# A minibinder for mannose-1-phosphate guanylyltransferase

The target, mannose-1-phosphate guanylyltransferase from an Armatimonadota bacterium (possibly one domain of it): MLVVLIMAGGKGTRLYPVSRESHPKQLMRIVSDQTMIEETYARVQGLAPPERVYIGTTADLLEPIRAQLPEVPSSNYIVEPVGRDTGPAIAYAALTIRRWHPDAVMVVLSADHVIRPTPDFQRVVRAAAAAARETHGLITMGVRPSRPETGYGYIKPGASQGAVHAVERFTEKPDRETAARFVAEGYLWNSGMFVWEVSAICEALRRYLPDIYDGVQQITAGERPAAEVFEGLRRVSIDFGVMEKAQNAYVVEADFLWDDLGSWTALERVLSPDGARNVVRGDFVPIDAAGCVVHSDGGIVAAIGVEDLVIVKSGDVVLVCRKEREQEIKGLVNLLKADTERKQYL

The starting binder, 90 residues long: SEIERLQGQIAVVQGKIAKLRAQISVLESVLYDLREEKEEAEDAGNNPERVEELYKAIMVIKAKIKGKVKKLIPYFDLLEALEEQLAALQ

Predicted structure:
């Protein structure tokens, strides 16, 4: 049987001013009338009933997430007292799930990615689950690249084994020339989505992250409080701590649309433009406006005689920048962090 | 006794595992710092030569970690086998 873990503890601000630390991307309506986490939950309907959907989060995000996912039982929230990256997060979820569903196959997803269409996604998940049972391996979902993206890690697939390939190598994020070569050579994007038997990931954690495994096991056994244990845990990603070390890592090829939505111009890849190449969420009134990415949470955005801008209205903040300079938004956020008079806009 | 012999062998293998894990932990700390530096250099956008230097350093450290993990795997298998033998005697 399948159990789904949705990882929802991220607090990134890449889509400032819509995403903020108190209201991160997964809680916001960015690509549709649903929030990203609501879309993620909808995408797993038919794979697992609500009682087999688990949410990994932090204490401060718990109530906002619960309000958006009322069907998920309160007992299925895996609440980290403090974030320690995906290694400890997955360990806590896996050891908790093992107590109730020791024979389950876990599906691990991010709460803030765009994936379409749902039937193609579910077909790949089911193929990965079958492979996980057959191999007892750690299956990652490798997305067929559509472009030489430099913001993602890549996976070199190795020998074929049924519906999956052994992973030959996980890469670092490449430059554009290297990314183009990876695409030409049949590498896959590392999506950060996983499928494995709960027993398989628990054994991998015991072997490769024993300090984390032992600490988390004390939590799930009721021997120590989570706050005490997590304060002492090191930060490590599951990719680095386990997947890159494991001898039983496999990749299933996915050919569905997948985007981590790491920038405002990513909306141009996932939404349809209007007749002047504008990509719009919200109410936009253009006069001679073309090639813009516009996002508004209310009211109108009117623009006259502009092109190739990012325009984002979120509450009391309006962000305007040229599309070619959107990577500098992180620097703007850092300026606001250092400005004691303007911190309320973070 | 056979139990004492197996317990001694287990202790030796556990010691070798612990030593390799300590070496890996040191390398992982270096790798974490290099990744942080690379991200900062990429964000600044004004020193592509530094970004390339950091990428190469990351690849060297990753190769060293992979080599030590390869040495670790046979000890995991040996420890499991010894523990099974000991359990069969108890």
């Amino acid at each position: 049987m399948l159990v789904v873990l949705i990882m929802a503890g991220g607090k990134g601000t890449r889509l400032y001013p819509v995403s903020r630390e108190s209201h991160p991307k997964q809680l916001m309506r960015i690509v549709s009338d649903q929030t990203m986490i609501e879309e993620t939950y909808a995408r797993v309907q038919g794979l697992a009933p609500p009682e087999r959907v688990y949410i990994g989060t932090t204490a401060d995000l718990l109530e906002p997430i619960r309000a958006q996912l009322p069907e998920v039982p309160s007992s299925n929230y895996i609440v980290e007292p403090v974030g320690r990256d995906t290694g400890p997060a997955i360990a806590y979820a896996a050891l908790t799930i093992r107590r109730w569903h020791p024979d389950a196959v876990m599906v691990v997803l991010s709460a803030d990615h765009v994936i379409r269409p749902t039937p193609d996604f579910q077909r790949v998940v089911r193929a990965a689950a079958a492979a996980a049972r057959e191999t007892h391996g750690l299956i990652t979902m490798g997305v067929r690249p559509s472009r030489p993206e430099t913001g993602y890690g890549y996976i070199k697939p190795g020998a074929s084994q049924g519906a999956v390939h052994a992973v030959e190598r996980f890469t670092e994020k490449p430059d554009r020339e290297t990314a183009a070569r990876f695409v030409a050579e049949g590498y896959l994007w590392n999506s950060g989505m996983f499928v494995w038997e709960v027993s398989a990931i628990c054994e991998a954690l015991r072997r490769y992250l024993p300090d984390i495994y032992d600490g988390v096991q004390q939590i799930t056994a009721g021997e120590r409080p989570a706050a005490e244990v997590f304060e002492g845990l090191r930060r490590v990603s599951i990719d680095f701590g386990v997947m890159e070390k494991a001898q039983n890592a496999y990749v299933v090829e996915a050919d569905f649309l997948w985007d981590d939505l790491g920038s405002w111009t990513a909306l141009e890849r996932v939404l349809s433009p209007d007749g002047a190449r504008n990509v719009v969420r919200g109410d936009f009134v253009p006069i001679d406006a073309a090639g813009c990415v516009v996002h508004s949470d209310g009211g109108i955005v009117a623009a006259i005689g502009v092109e190739d801008l990012v325009i984002v209205k979120s509450g009391d903040v309006v962000l305007v920048c040229r599309k070619e300079r959107e990577q500098e938004i992180k620097g703007l956020v850092n300026l606001l962090k250092a400005d004691t008079e303007r911190k309320q806009y973070l | 006794s056979e139990i004492e012999r197996l317990q001694g062998q287990i202790a030796v293998v556990q010691g070798k595992i612990a030593k390799l894990r300590a070496q890996i932990s040191v390398l992982e700390s270096v790798l974490y710092d290099l990744r942080e530096e690379k991200e900062e250099a990429e964000d600044a956008g004004n020193n592509p030569e530094r970004v390339e230097e950091l990428y190469k350093a990351i690849m060297v450290i990753k190769a060293k970690i992979k080599g030590k993990v390869k040495k670790l795997i046979p000890y995991f298998d040996l420890l499991e086998a010894l523990e099974e033998q000991l359990a069969a005697l108890q």

Two binder helices lie across a site built from target helices and loops. The target offers positive side chains (Arg207, Arg234, Arg235, Lys245, Lys330), negative ones (Glu172, Glu244) and the aromatic rings of Tyr208 and Phe240. All structures and outcomes here are computed, and none has been tested by experiment.

Each round makes one substitution in the reference, meaning the best binder so far.

## Helix 1 at the target's Arg234 and Lys245

Round 1. Is the variant with aspartate in place of Glu28 predicted to bind the target more strongly?

Result: Yes, it is predicted to bind far more strongly, and it becomes the reference. Asp28 keeps the salt bridges to the target's Arg234 and Lys245 but no longer rests against Phe240. The binder's Asp77 and Glu80 also lose their bridges to target Arg207. The shorter acid may fit the two positive charges better, though the contacts alone do not explain so large a gain.

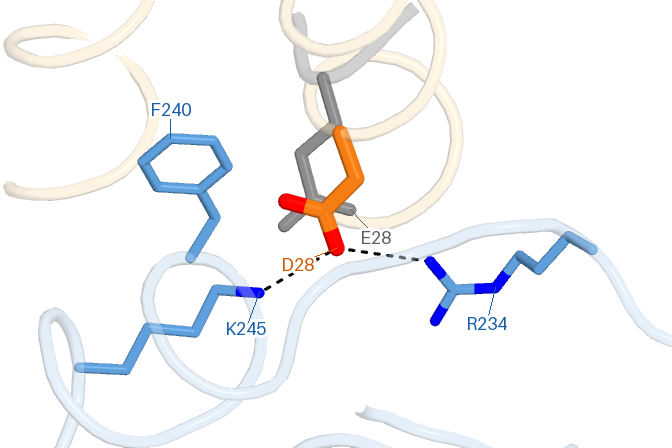
Aspartate (orange) in place of Glu28 (gray), with the target's Arg234, Phe240 and Lys245 in blue. Each close-up shows one of several predicted models, with close polar atoms joined by dashes; the text goes by what most predictions agree on, which may be fewer bonds.

## Helix 2 along the target's Glu172, Glu244 and Lys245

Round 2. Is the variant with tryptophan in place of Lys62 going to bind the target worse?

Result: No, about equally in the prediction, so the reference stays. Lys62 lies against the target's Glu172 and forms salt bridges with it and Glu244. Tryptophan instead packs against target Phe240 and Glu244, which may make up for the lost charge pairs.

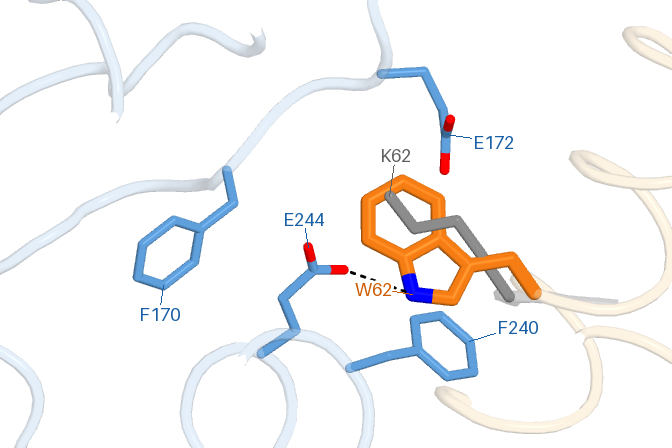
Tryptophan in place of Lys62, with the target's Phe170, Glu172, Phe240 and Glu244.

Round 3. With asparagine in place of Lys62, is this a worse binder than the reference?

Result: Yes, it is predicted to bind worse. The short, neutral amide only grazes the target's Glu172 and Glu244. It gives up both salt bridges, apparently with too little packing to compensate.

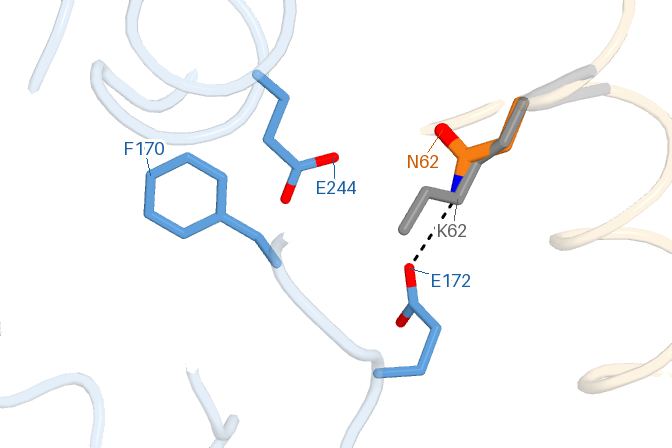
Asparagine in place of Lys62, with the target's Phe170, Glu172 and Glu244.

Round 4. Does aspartate in place of Ile65 bring about stronger binding than that of the reference?

Result: No, predicted binding weakens. Both side chains merely brush the target's Lys245, but the binder's Lys62 now loses its bridge to target Glu244. An acid one helical turn away may draw that lysine from its partner.

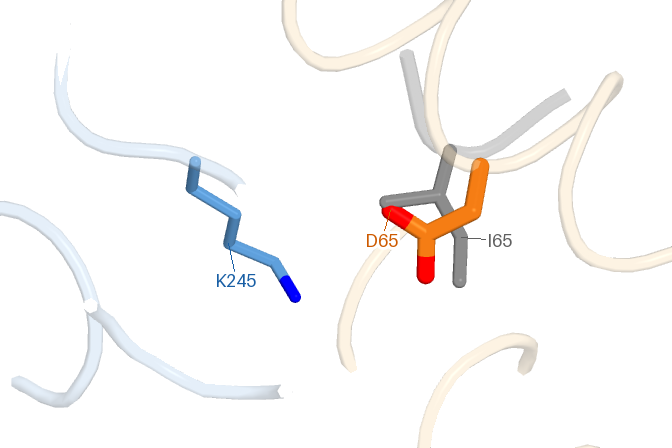
Aspartate in place of Ile65, with the target's Lys245.

## Helix 1 near the target's Lys245 and Lys330

Round 5. Is the variant with glutamate in place of Ile24 predicted to bind more strongly?

Result: No, it is predicted to bind more weakly. Ile24 hardly reaches the target's Lys245, whereas glutamate forms a salt bridge with it. The binder's Asp77 and Glu80 regain their bridges to target Arg207, and binder Asp28 meets target Phe240. However, binder Arg35 leaves that ring, and binder Lys62 loses its bridge to target Glu244. These losses, or the cost of confining a charge at position 24, may outweigh the new pairs.

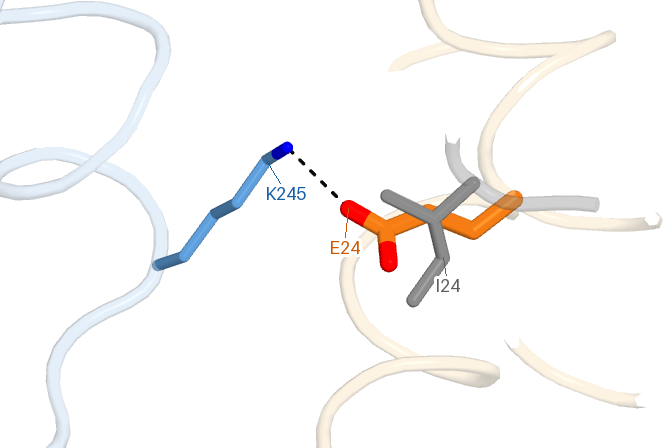
Glutamate in place of Ile24, with the target's Lys245.

Round 6. Is the variant with arginine in place of Ile24 going to bind worse?

Result: Yes, far worse in the prediction. The binder cannot be placed reliably on the target, so the new contacts are unknown. A long, positive side chain plausibly suffers crowding and repulsion near the target's Lys245. With both charges faring poorly, this position seems to prefer a nonpolar residue.

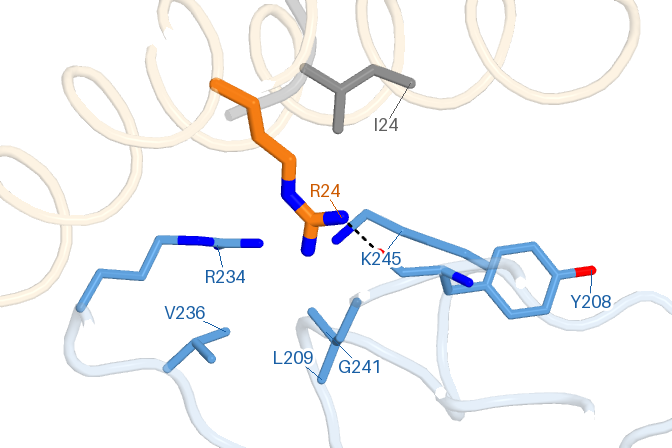
Arginine in place of Ile24, with the target's Tyr208, Leu209, Arg234, Val236, Gly241 and Lys245.

Round 7. With asparagine in place of Asp43, is this a worse binder than the reference?

Result: No, it is modelled to bind about the same. Asp43 both touches the target's Lys330 and pairs with its charge, while asparagine keeps only the touch. The salt bridge seems to add little, as is common when water competes for the charges.

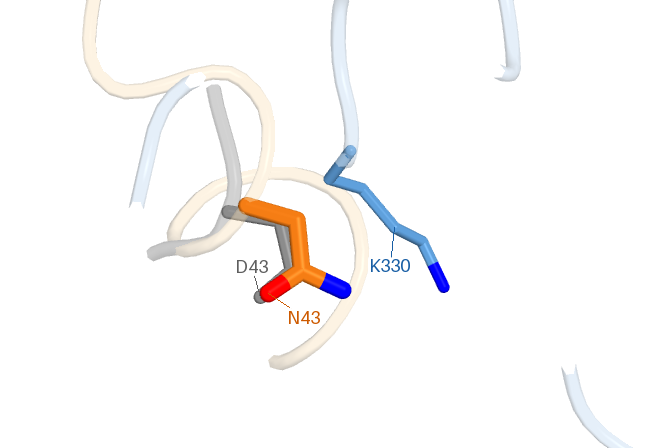
Asparagine in place of Asp43, with the target's Lys330.

## Helix 2 at the target's Glu172 and Arg207

Round 8. Does glutamate in place of Lys62 bring about stronger binding than that of the reference?

Result: No, computed binding weakens. Reversing the charge removes the lysine's salt bridges and sets an acid beside the target's Glu172. The binder's Tyr55 and Ile58 also lose contact with that residue, consistent with repulsion pushing its loop away.

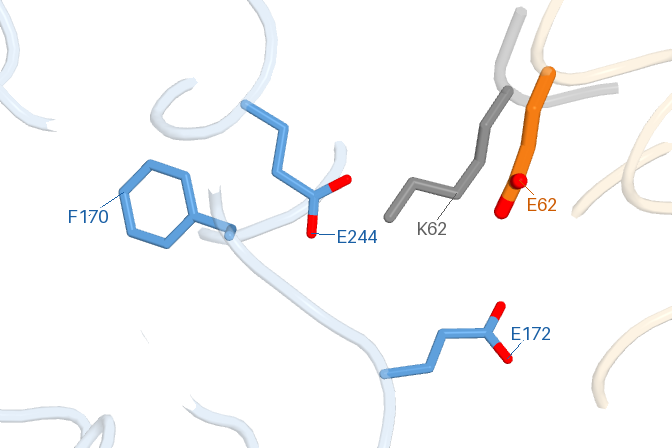
Glutamate in place of Lys62, with the target's Phe170, Glu172 and Glu244.

Round 9. Is the variant with glycine in place of Glu80 predicted to bind more strongly?

Result: No, its predicted binding is comparable. In the reference, Glu80 only skims the target's Arg207, and glycine makes no lasting contact. There seems to be little here to lose.

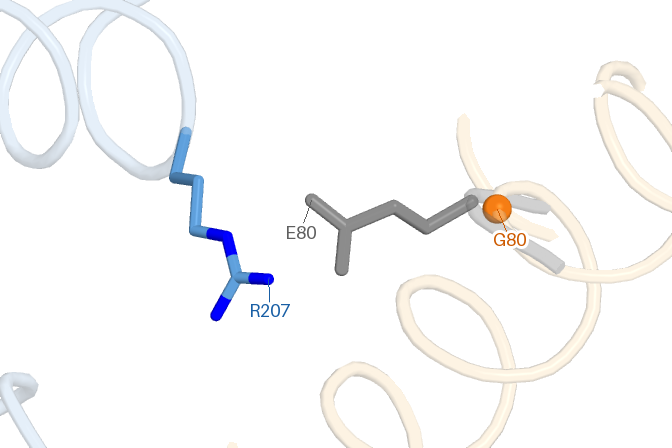
Glycine in place of Glu80, with the target's Arg207.

Round 10. Is the variant with leucine in place of Tyr55 going to bind worse?

Result: No, it is expected to bind about equally. Leucine rests against the target's Glu172 as tyrosine does, although the binder's Lys62 stops packing there. Neither the ring nor its hydroxyl appears necessary.

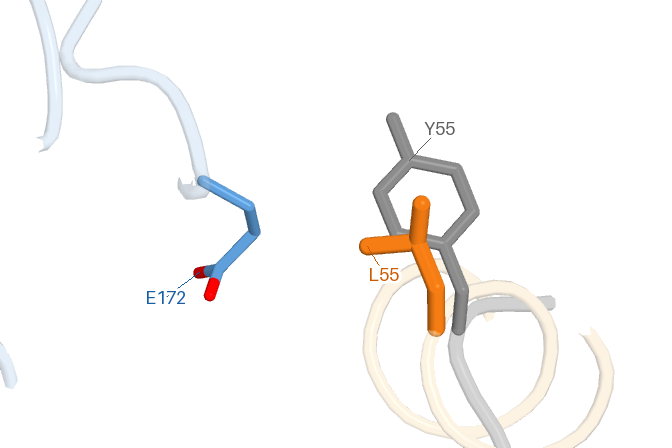
Leucine in place of Tyr55, with the target's Glu172.

Round 11. With isoleucine in place of Asp77, is this a worse binder than the reference?

Result: No, it is predicted to bind about the same. Asp77 has only a glancing contact with the target's Arg207, and isoleucine has no consistent partner. The binder's Glu80 gains a bridge to that arginine but also approaches the negative target residue Glu203, and the effects may cancel.

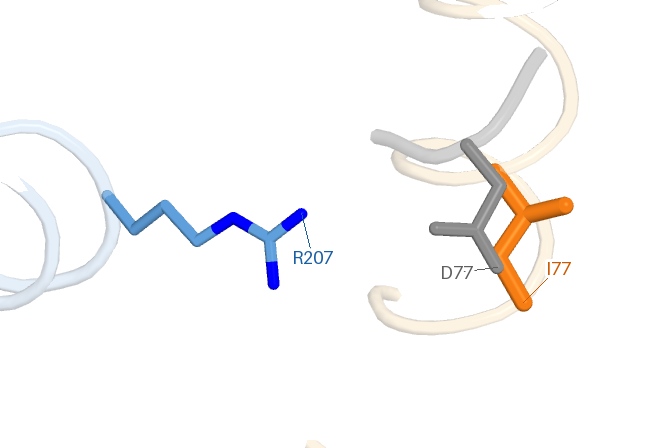
Isoleucine in place of Asp77, with the target's Arg207.

Round 12. Does glutamine in place of Asp43 bring about stronger binding?

Result: No; modelled binding matches the reference. Like asparagine, glutamine stays against the target's Lys330 without a salt bridge, again suggesting that this charge is dispensable.

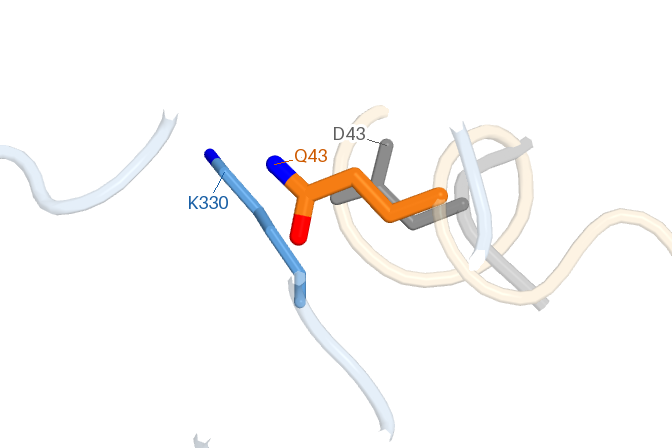
Glutamine in place of Asp43, with the target's Lys330.

Round 13. Is the variant with glutamate in place of Phe76 predicted to bind more strongly?

Result: No, it is predicted to bind more weakly. Phe76 lies against the target's Arg207 and Tyr208, and glutamate trades this packing for a salt bridge to the arginine. Binder Ile73 also leaves target Tyr208, and binder Arg21 loses its hydrogen bonds to the target backbone at Arg206 and Arg207. The ring probably helps seat this whole end of the interface.

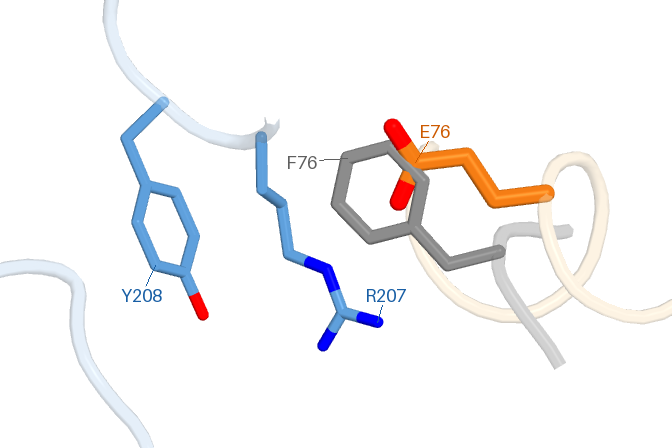
Glutamate in place of Phe76, with the target's Arg207 and Tyr208.

Round 14. Is the variant with aspartate in place of Tyr55 going to bind worse?

Result: No, about equally in the prediction. Position 55 loses its contact with the target's Glu172, as does the binder's Ile58. Packing from these two positions therefore seems to contribute little.

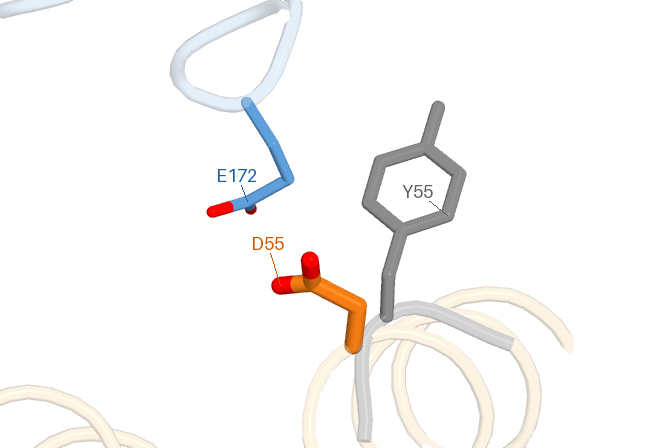
Aspartate in place of Tyr55, with the target's Glu172.

## Helix 1 at the target's Phe240 and Arg234

Round 15. With glutamine in place of Leu31, is this a worse binder than the reference?

Result: No, it is predicted to bind better, and it becomes the reference. Leu31 touches the target's Phe240 in the starting design but has no stable contact once Asp28 is present. Glutamine reaches that ring again. Binder Glu36 gains a salt bridge to target Arg235, and binder Met59 takes over from Ile58 and Lys62 in packing against target Glu172. A longer, polar side chain may suit a ring surrounded by charges, though the neighbouring shifts could also contribute.

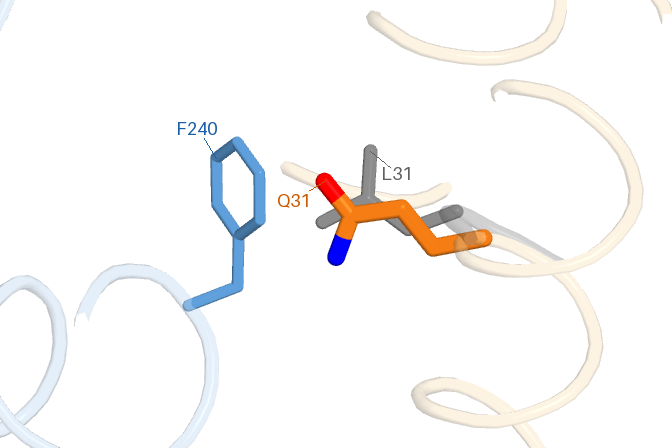
Glutamine in place of Leu31, with the target's Phe240.

Round 16. Does alanine in place of Ser25 bring about stronger binding?

Result: No; predicted binding matches the reference, which keeps serine. A hydrogen bond to the target's Arg234 gives way to simple packing against it, so either small side chain seems to serve.

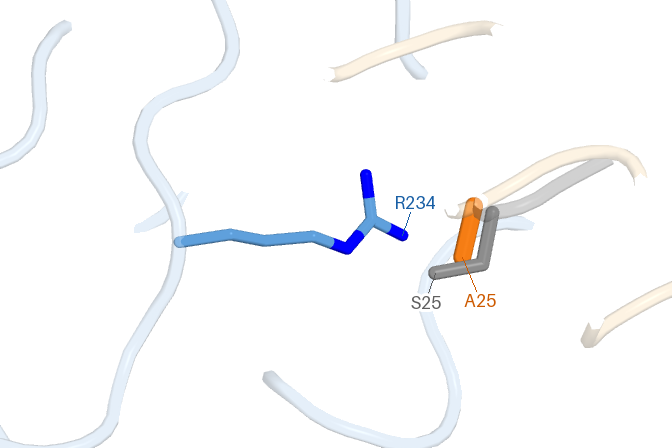
Alanine in place of Ser25, with the target's Arg234.

## The whole interface

The best design carries aspartate in place of Glu28 and glutamine in place of Leu31. It is predicted to bind far better than the start, and its interface is modelled with confidence.

Its sequence: SEIERLQGQIAVVQGKIAKLRAQISVLDSVQYDLREEKEEAEDAGNNPERVEELYKAIMVIKAKIKGKVKKLIPYFDLLEALEEQLAALQ

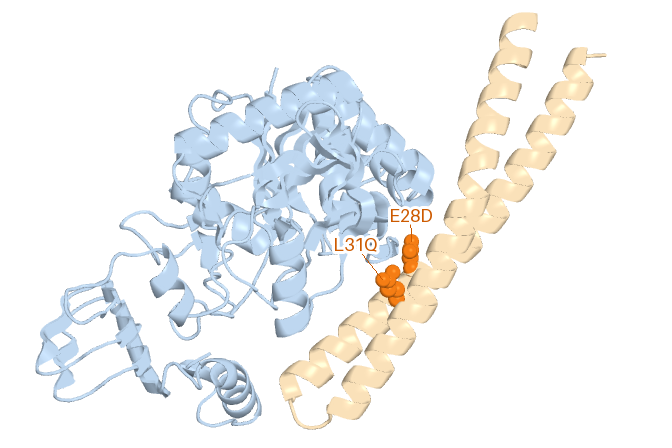
The final complex, with the target in pale blue, the binder in pale orange and the binder's Asp28 and Gln31 as orange spheres.

On binder helix 1, the predictions favor a short acid at position 28, paired with the target's Arg234 and Lys245, and glutamine at 31 against target Phe240. On helix 2, they favor a long side chain at 62, either lysine bridging the target's Glu172 and Glu244 or tryptophan packing nearby. They also favor phenylalanine over an acid at 76, against the target's Arg207 and Tyr208.

The binder's Arg21, Tyr32, Arg35, Glu36, Met59, Val69 and Ile73 also make contacts, but no round tests them directly. Positions 25, 43, 55, 77 and 80 tolerate the substitutions tried.

The predictions disfavor replacing the binder's Ile24 with either charge, especially arginine, placing an acid at 62, 65 or 76, or shortening Lys62 to asparagine. A new salt bridge alone is a poor guide against this target: glutamate gains one at either 24 or 76, yet the predictions favor the nonpolar residue at both.